The target is an ABC transporter Uup C-terminal domain-containing protein from Parabacteroides.

Target sequence: MAIIPIAQRLSDIEERANRLKRRIEMLTSDSDFLAETMISRPWQDMTAQRRLLNEWSEEIDKLEHDLNILRNEWSRLNNINKRNKSFKNQTV

Starting minibinder sequence: MTANELVAVLLEAKKQSKKSKLRREYAKAAAWVGSSQGNPKVLAEAMRIGIELAENDPDQAHLLN

Predicted starting complex, target first:
Amino acid sequence: MAIIPIAQRLSDIEERANRLKRRIEMLTSDSDFLAETMISRPWQDMTAQRRLLNEWSEEIDKLEHDLNILRNEWSRLNNINKRNKSFKNQTV
Amino acid sequence: MTANELVAVLLEAKKQSKKSKLRREYAKAAAWVGSSQGNPKVLAEAMRIGIELAENDPDQAHLLN
């Protein structure tokens, strides 16, 4: 397998991070709607809805953790990429 | 403090908070209280949670408790 260029690795990380962001946004929107529903209907048994809200919150926590890992790797690679460009530009 | 009053306090804290995780925690606590039918154990626990969240929230410098 050939060496993957650092620019391609950066692009792949950005794409994965964007997918995580979109899923987080969707779950957050669903969670906000569900919470508002539970507040606005105090006469209904919302036990299943409360469980679902907690499950979505846990999933968001996992996705935010994964996103943070990707951001840290992106930063590490970006610093390497900048050093490589700076060194190259300093050639005689 | 009534359930309705606690829901209002938690939703106001959510509105003021800029941290996504804290906003989510305030919303979960408010929903739990709102669907608890006045259960005093839920009110007490949600109140404790709300105070802890606010103490660790830079956007609640005025403290809600």

All structures and outcomes described here are computed predictions that have not been checked by experiment.

The starting design serves as the parent sequence, and the first variant carries Glu12Ala. Glu12, in the binder's helix 1, has no lasting contact with the target. With this mutation, would you expect a stronger or weaker binder?

Result: Neither; predicted binding is comparable to before. Alanine makes no steady contact either, which suggests that this position contributes little to the interface. The parent sequence stays as it is, and changes only when a variant improves on it.

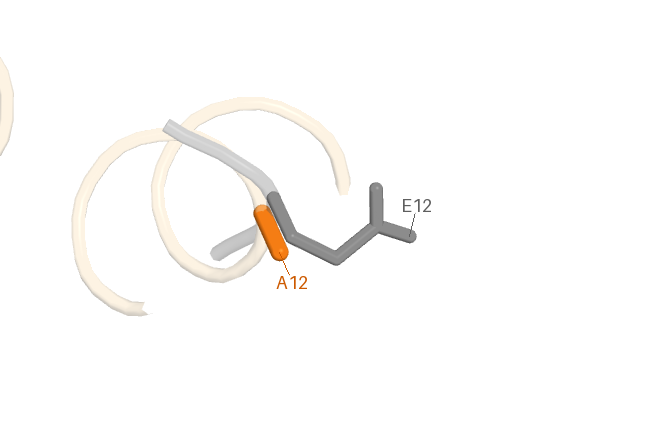
Glu12Ala, with the old side chain in gray and the new one in orange; target residues are blue in close-ups, though none is near enough to appear here. These views use one predicted model apiece and draw its polar contacts as dashes; only those that persist from model to model count as bonds in the text.

Lys21, in the binder's helix 2, rests against the target's Asp61 and forms a salt bridge with it. After Lys21Asn, is the binder predicted to bind more or less avidly?

Result: Less avidly, by the prediction. Asn21 has no steady contact with the target. It is shorter than lysine and uncharged, so losing the salt bridge is the likely cost.

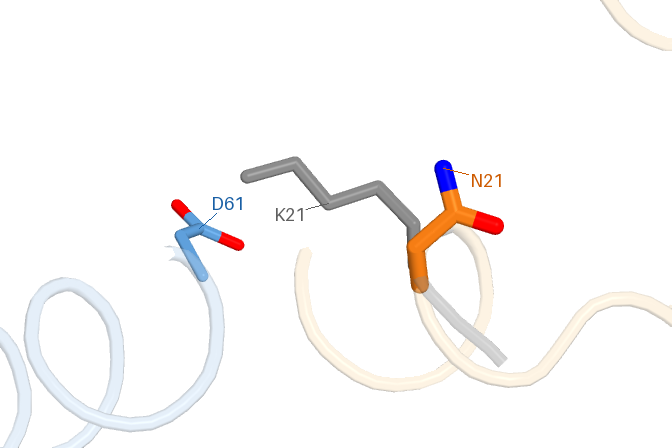
Lys21Asn beside the target's Asp61.

The binder's Ala31, in helix 2, nestles against the target's Ala35 and Met38. Does Ala31Met hurt predicted binding?

Result: Yes, it hurts predicted binding badly, and the binder can no longer be placed reliably on the target. Methionine is probably too large for a spot where the helices approach so closely.

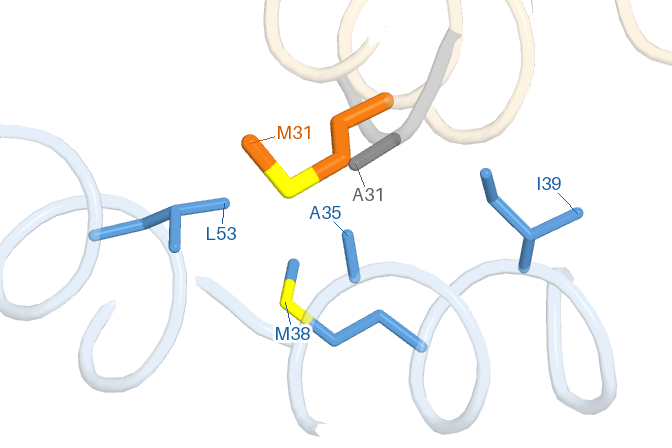
Ala31Met among the target's Ala35, Met38, Ile39 and Leu53.

Arg24, in the binder's helix 2, hydrogen-bonds to the target's Ser57, lies against its Ile60 and forms salt bridges with its Asp61 and Glu64. If Arg24Leu were made, would you expect a stronger or weaker binder?

Result: Much weaker, in the prediction, and no dependable bound arrangement emerges. Leucine offers a nonpolar surface, but its side chain can form neither hydrogen bonds nor salt bridges, which this acidic patch appears to need.

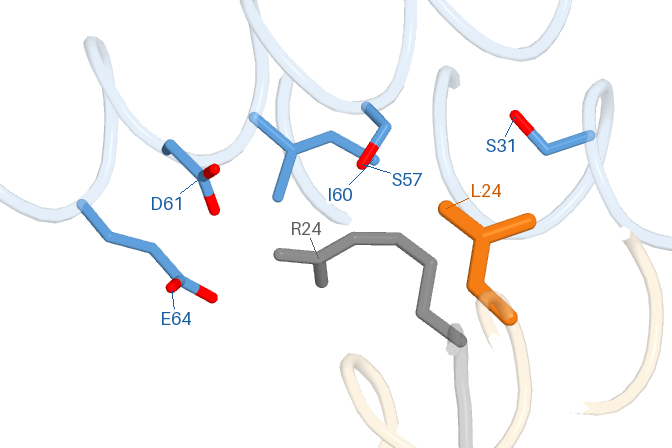
Arg24Leu with the target's Ser57, Ile60, Asp61 and Glu64.

In the binder's helix 2, Lys28 lies along the target's Leu53 and Ser57 and hydrogen-bonds to that serine, while Trp32 leans on the target's Arg50. After Lys28Ile and Trp32Gln together, is the binder expected to bind more or less avidly?

Result: Far less avidly, the model predicts, and it leaves the binder's position uncertain. Isoleucine branches near the backbone and may fit poorly where a flexible chain lay, while glutamine lacks tryptophan's broad ring. This variant cannot separate the two effects.

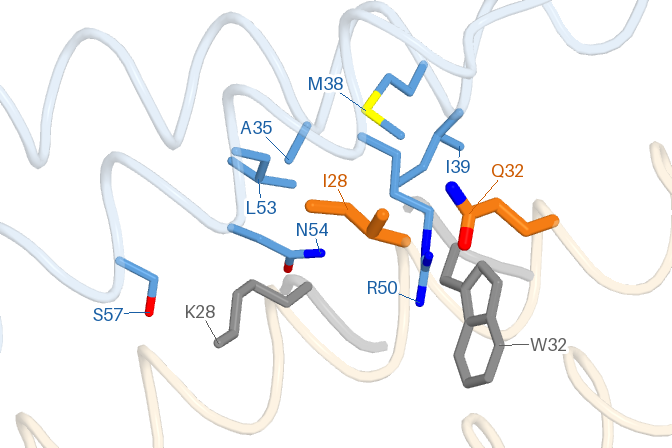
Lys28Ile and Trp32Gln, laid onto the parent's pose, near the target's Arg50, Leu53, Asn54 and Ser57.

The binder's Ala31 meets the target's Ala35 and Met38, and Gln37, further along helix 2, just grazes the target's loop at Pro42, Trp43 and Gln44. Does combining Ala31Gly with Gln37Ala hurt predicted binding?

Result: Yes, predicted binding falls sharply, with no trustworthy model of the complex. Glycine removes the methyl group that touches the target and tends to destabilize helices. That is a plausible cause, although Gln37Ala may contribute.

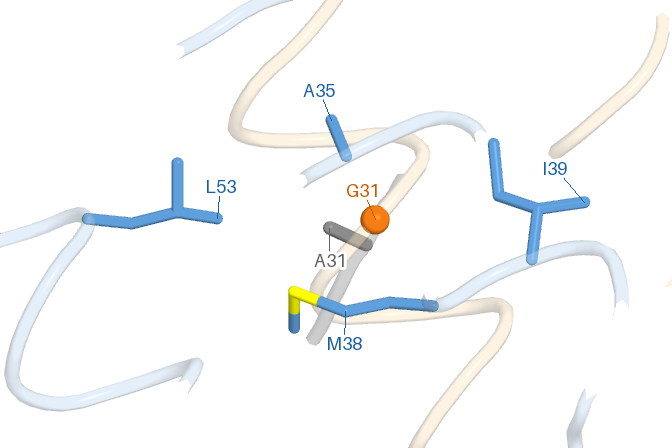
Ala31Gly facing the target's Ala35, Met38, Ile39 and Leu53.

The binder's Arg24 reaches the target's Ser57, Ile60, Asp61 and Glu64. If Arg24Val were made, would you expect a stronger or weaker binder?

Result: Far weaker, as computed, and the binder finds no clear place on the target. Like leucine, valine cannot pair with the acidic residues, which probably explains the loss. It is also less suited to a helix than arginine.

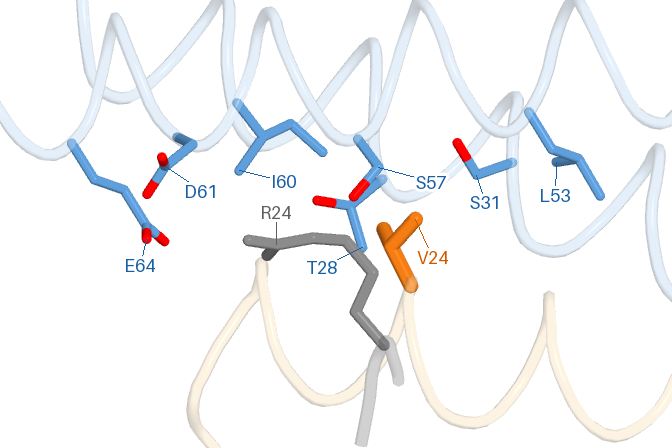
Arg24Val with nearby target residues, including Ser57, Ile60, Asp61 and Glu64.

Arg24Asn puts a polar amide in place of the binder arginine that bonds with the target's Ser57, Asp61 and Glu64. After this mutation, is the binder predicted to bind more or less avidly?

Result: Much less avidly, according to the model, which gives no reliable contacts. Polarity alone seems insufficient here: asparagine can form hydrogen bonds, but has neither arginine's reach nor its positive charge.

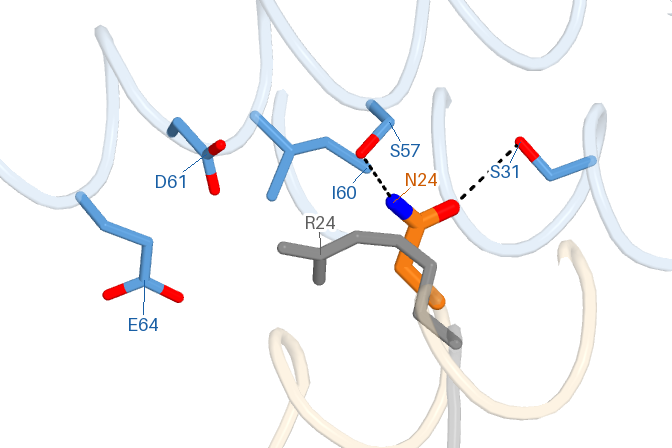
Arg24Asn opposite the target's Ser57, Ile60, Asp61 and Glu64.

Lys21Met exchanges the binder lysine that pairs with the target's Asp61 for an uncharged side chain of similar length. Does it hurt predicted binding?

Result: Yes, it hurts binding in the model. Met21 only brushes Asp61, and a new hydrogen bond from the binder's Gln37 to the backbone of the target's Pro42 does not make up the difference. Taken with Lys21Asn, this suggests that charge is what makes the lysine useful.

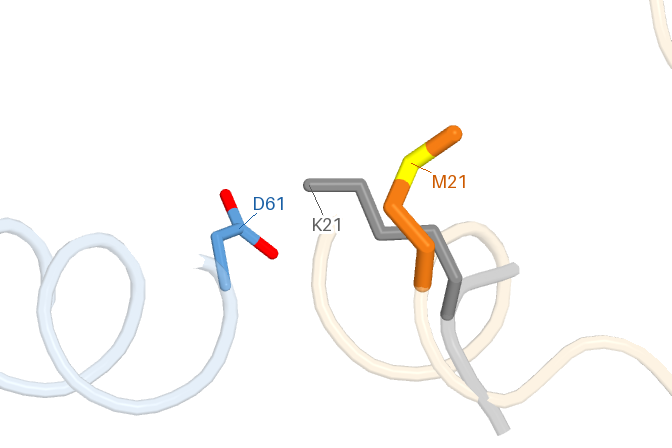
Lys21Met next to the target's Asp61.

Leu11, in the binder's helix 1, touches the target's Ile39, while the binder's Ala31 sits against the target's Ala35 and Met38. If Leu11Phe and Ala31Val were both made, would you expect a stronger or weaker binder?

Result: Weaker, by the prediction. Both new residues keep the old contacts, with Phe11 also reaching the target's Glu36 and Val31 its Arg50 and Leu53. These contacts alone do not explain the decline. Either larger side chain may crowd the interface, so touching more of the target need not mean fitting it better.

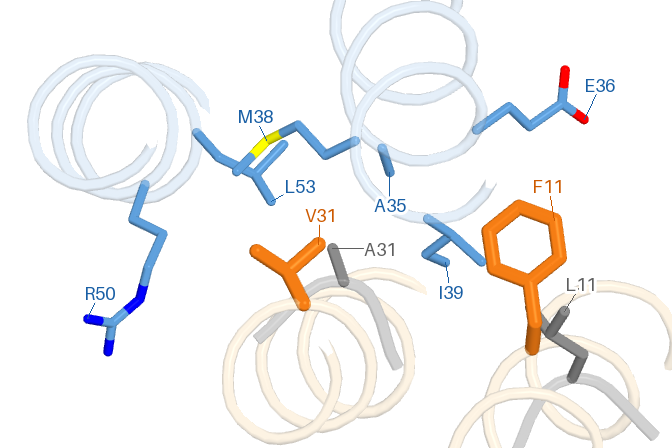
Leu11Phe and Ala31Val with the target's Ala35, Glu36, Met38, Ile39, Arg50 and Leu53.

The binder's Arg24 pairs with the target's Asp61 and Glu64, and the binder's Ala31 adjoins the target's Ala35 and Met38. After Arg24Tyr and Ala31Ile, is the binder expected to bind more or less avidly?

Result: Far less avidly, as modelled, with no settled binding geometry. Tyrosine gives up the positive charge and isoleucine adds bulk where room seems scarce. Either could account for the loss.

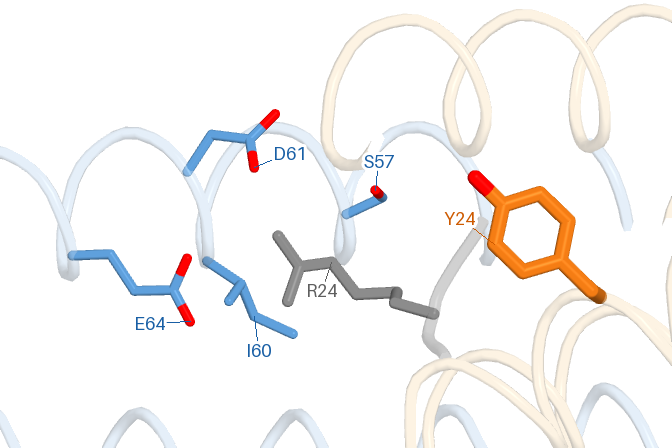
Arg24Tyr, superimposed on the parent's pose, beside the target's Ser57, Ile60, Asp61 and Glu64.

Lys14, in the binder's helix 1, forms a salt bridge with the target's Asp32. Does Lys14Arg hurt predicted binding?

Result: Yes, it greatly weakens predicted binding, and the structure of the complex becomes uncertain. Since arginine keeps the charge, the original contact offers no clear explanation. Its broader tip might be hard to accommodate, but that is conjecture.

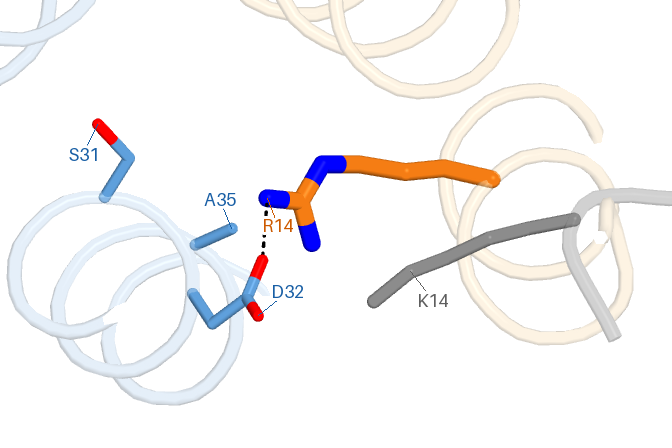
Lys14Arg near the target's Ser31, Asp32 and Ala35.

The binder's Lys21 pairs with the target's Asp61, and the binder's Trp32 lies against the target's Arg50. If Lys21Tyr and Trp32Arg were made, would you expect a stronger or weaker binder?

Result: Much weaker, the model predicts, without a convincing bound structure. Tyrosine cannot keep the salt bridge, and Arg32 would bring a positive charge close to the target's Arg50. Both mutations may contribute.

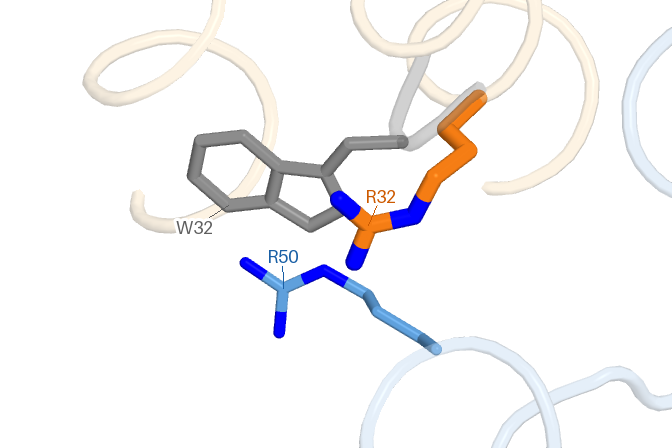
Trp32Arg, laid onto the parent's pose, with the target's Arg50.

Gly34, in the binder's helix 2, makes only glancing contact with the target's Met38 and Pro42. After Gly34Leu, is the binder predicted to bind more or less avidly?

Result: Much less avidly, in the prediction, and where it would sit is unclear. A light contact does not necessarily signal room to fill. Having no side chain here may be what lets helix 2 approach the target.

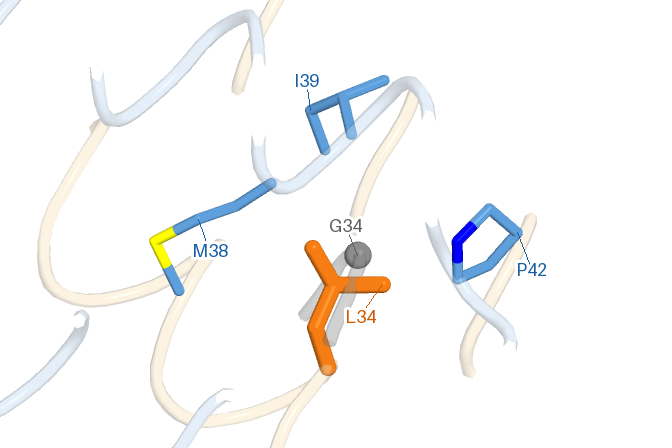
Gly34Leu beside the target's Met38, Ile39 and Pro42.

The binder's Ala31 touches the target's Ala35 and Met38, and its neighbor Trp32 touches the target's Arg50. Does pairing Ala31Ile with Trp32Arg hurt predicted binding?

Result: Yes, predicted binding suffers severely, and no well-defined complex results. Crowding at position 31 and charge repulsion at position 32 are both plausible, but neither mutation is tested alone.

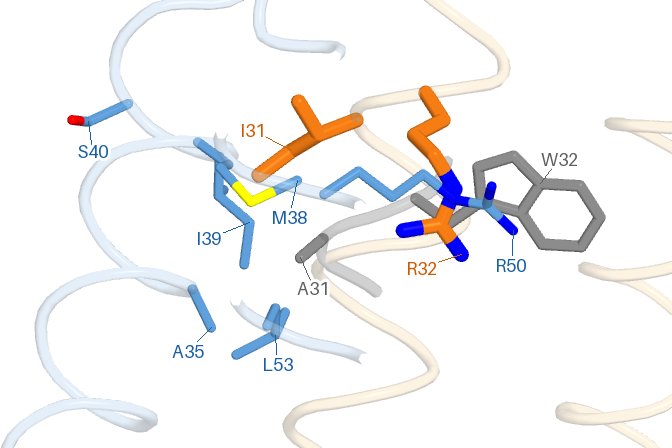
Ala31Ile and Trp32Arg, superimposed on the parent's pose, near the target's Ala35, Met38, Arg50 and Leu53.

In the binder's helix 2, Ala27 lightly contacts the target's Ala35, while Lys28 runs along the target's Leu53 and Ser57, hydrogen-bonding to the latter. If Ala27Gln and Lys28Met were made, would you expect a stronger or weaker binder?

Result: Stronger, by the prediction, and this variant becomes the parent sequence. Gln27 hydrogen-bonds to the target's Asp32 and settles against its Ala35. Met28 gives up lysine's hydrogen bond but lies across the target's Leu53, Asn54 and Ser57. Elsewhere, the binder's Gln37 gains a hydrogen bond to the backbone of the target's Pro42, and the binder's Lys14 loses its salt bridge with Asp32.

Glutamine may take over as the partner of Asp32, while methionine probably suits the surface around Leu53 because it is flexible and nonpolar. The mutations come together, so neither can be given the credit alone.

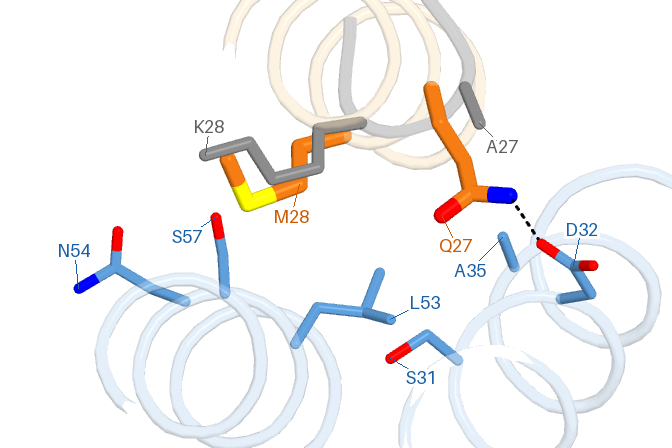
Ala27Gln and Lys28Met with the target's Asp32, Ala35, Leu53, Asn54 and Ser57.

In the new parent sequence, Ser35 of helix 2 sits against the target's Met38 and Met46. After Ser35Ala, is the binder expected to bind more or less avidly?

Result: More avidly, the model predicts, so Ser35Ala joins Ala27Gln and Lys28Met in the parent sequence. The new alanine still touches both target methionines, and its backbone hydrogen-bonds to the backbone of Met38. The binder's Trp32 now also reaches the target's Met46 and Thr47, although the hydrogen bond from the binder's Gln37 to the target's Pro42 disappears. Alanine probably suits these nonpolar neighbors better than serine does, and it may also steady the helix.

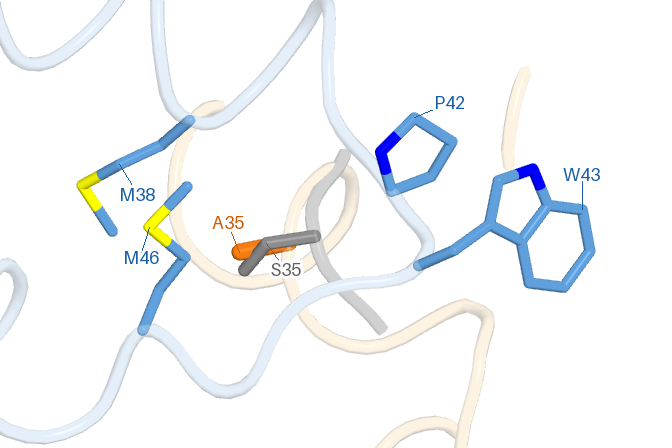
Ser35Ala among the target's Met38, Pro42, Trp43 and Met46.

Ala30, in the binder's helix 2, skims the target's Ile39, and the binder's Trp32 now spreads over the target's Met46, Thr47 and Arg50. Does combining Ala30Trp with Trp32Glu hurt predicted binding?

Result: Yes, predicted binding is far poorer than the parent's, and the binder has no dependable placement. Tryptophan may be too bulky for position 30, and glutamate gives up the aromatic surface at position 32. Any attraction between that glutamate and the target's Arg50 seems unable to compensate.

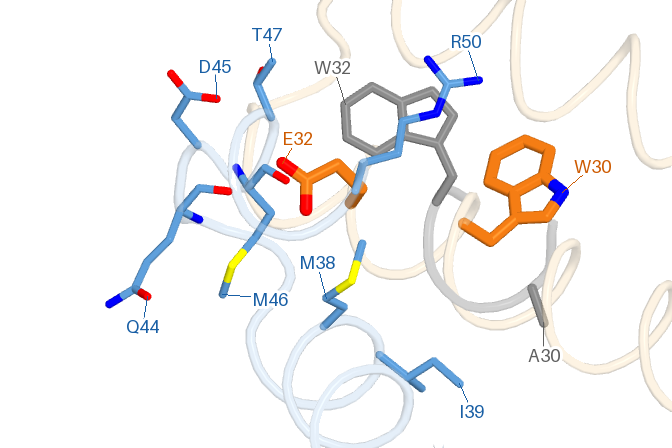
Ala30Trp and Trp32Glu, laid onto the parent's pose, near the target's Ile39, Met46, Thr47 and Arg50.

Trp32Ala, on its own, puts a methyl group where the binder's tryptophan meets the target's Met46, Thr47 and Arg50. If it were made, would you expect a stronger or weaker binder?

Result: Far weaker, as computed, with no reliable picture of the complex. This variant isolates position 32, and suggests that the broad tryptophan ring is a major support of the interface.

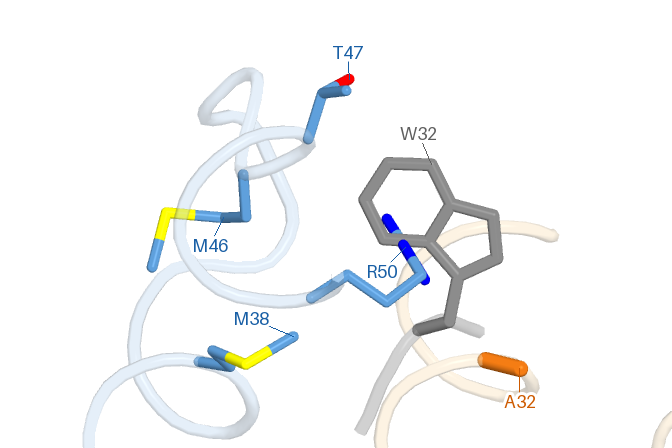
Trp32Ala with the target's Met38, Met46, Thr47 and Arg50.

The best design overall carries Ala27Gln, Lys28Met and Ser35Ala. It is predicted to bind far better than the starting design, and its interface is modelled with confidence.

Final sequence: MTANELVAVLLEAKKQSKKSKLRREYQMAAAWVGASQGNPKVLAEAMRIGIELAENDPDQAHLLN

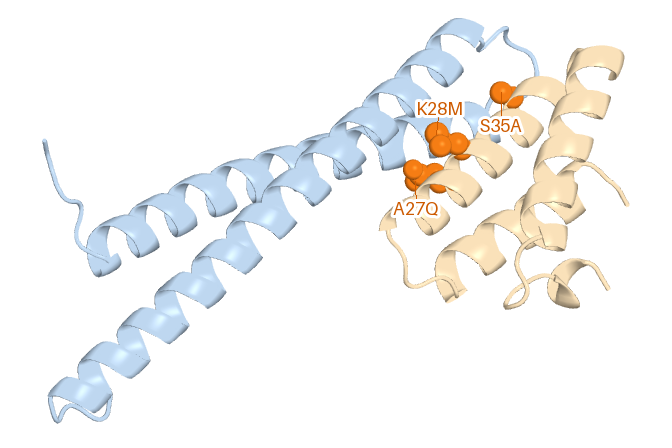
The whole final complex, with the target in pale blue, the binder in pale orange and the side chains that differ from the start as orange spheres.

What, then, does this target want from a binder? The predictions favor an interface carried mainly by helix 2, with the binder's Val7 and Leu11 adding nonpolar contact from helix 1 to the target's Ile39. Opposite the target's Asp61 and Glu64, they favor a long, positively charged side chain, supplied by Arg24, with the binder's Ser20 also hydrogen-bonding to Glu64. Lysine is preferred at binder positions 14 and 21 in the starting design, although neither is among the final design's steady contacts.

Further along helix 2, the predictions favor polar Gln27 facing the target's Asp32 together with flexible Met28 over the target's Leu53, and a broad aromatic Trp32 against the target's Met46, Thr47 and Arg50. Around the target's Met38, they favor small binder residues: Ala31, Gly34 and Ala35. This close approach may help the binder's Gln37 and Gly38 meet the target's Pro42, the glycine through a hydrogen bond between backbones.

The predictions argue against removing the charge at binder positions 21 or 24, adding bulk at 31 or 34, or giving up the tryptophan at 32. They also caution against assuming that a mutation is harmless because it keeps the charge, or helpful because it adds contacts.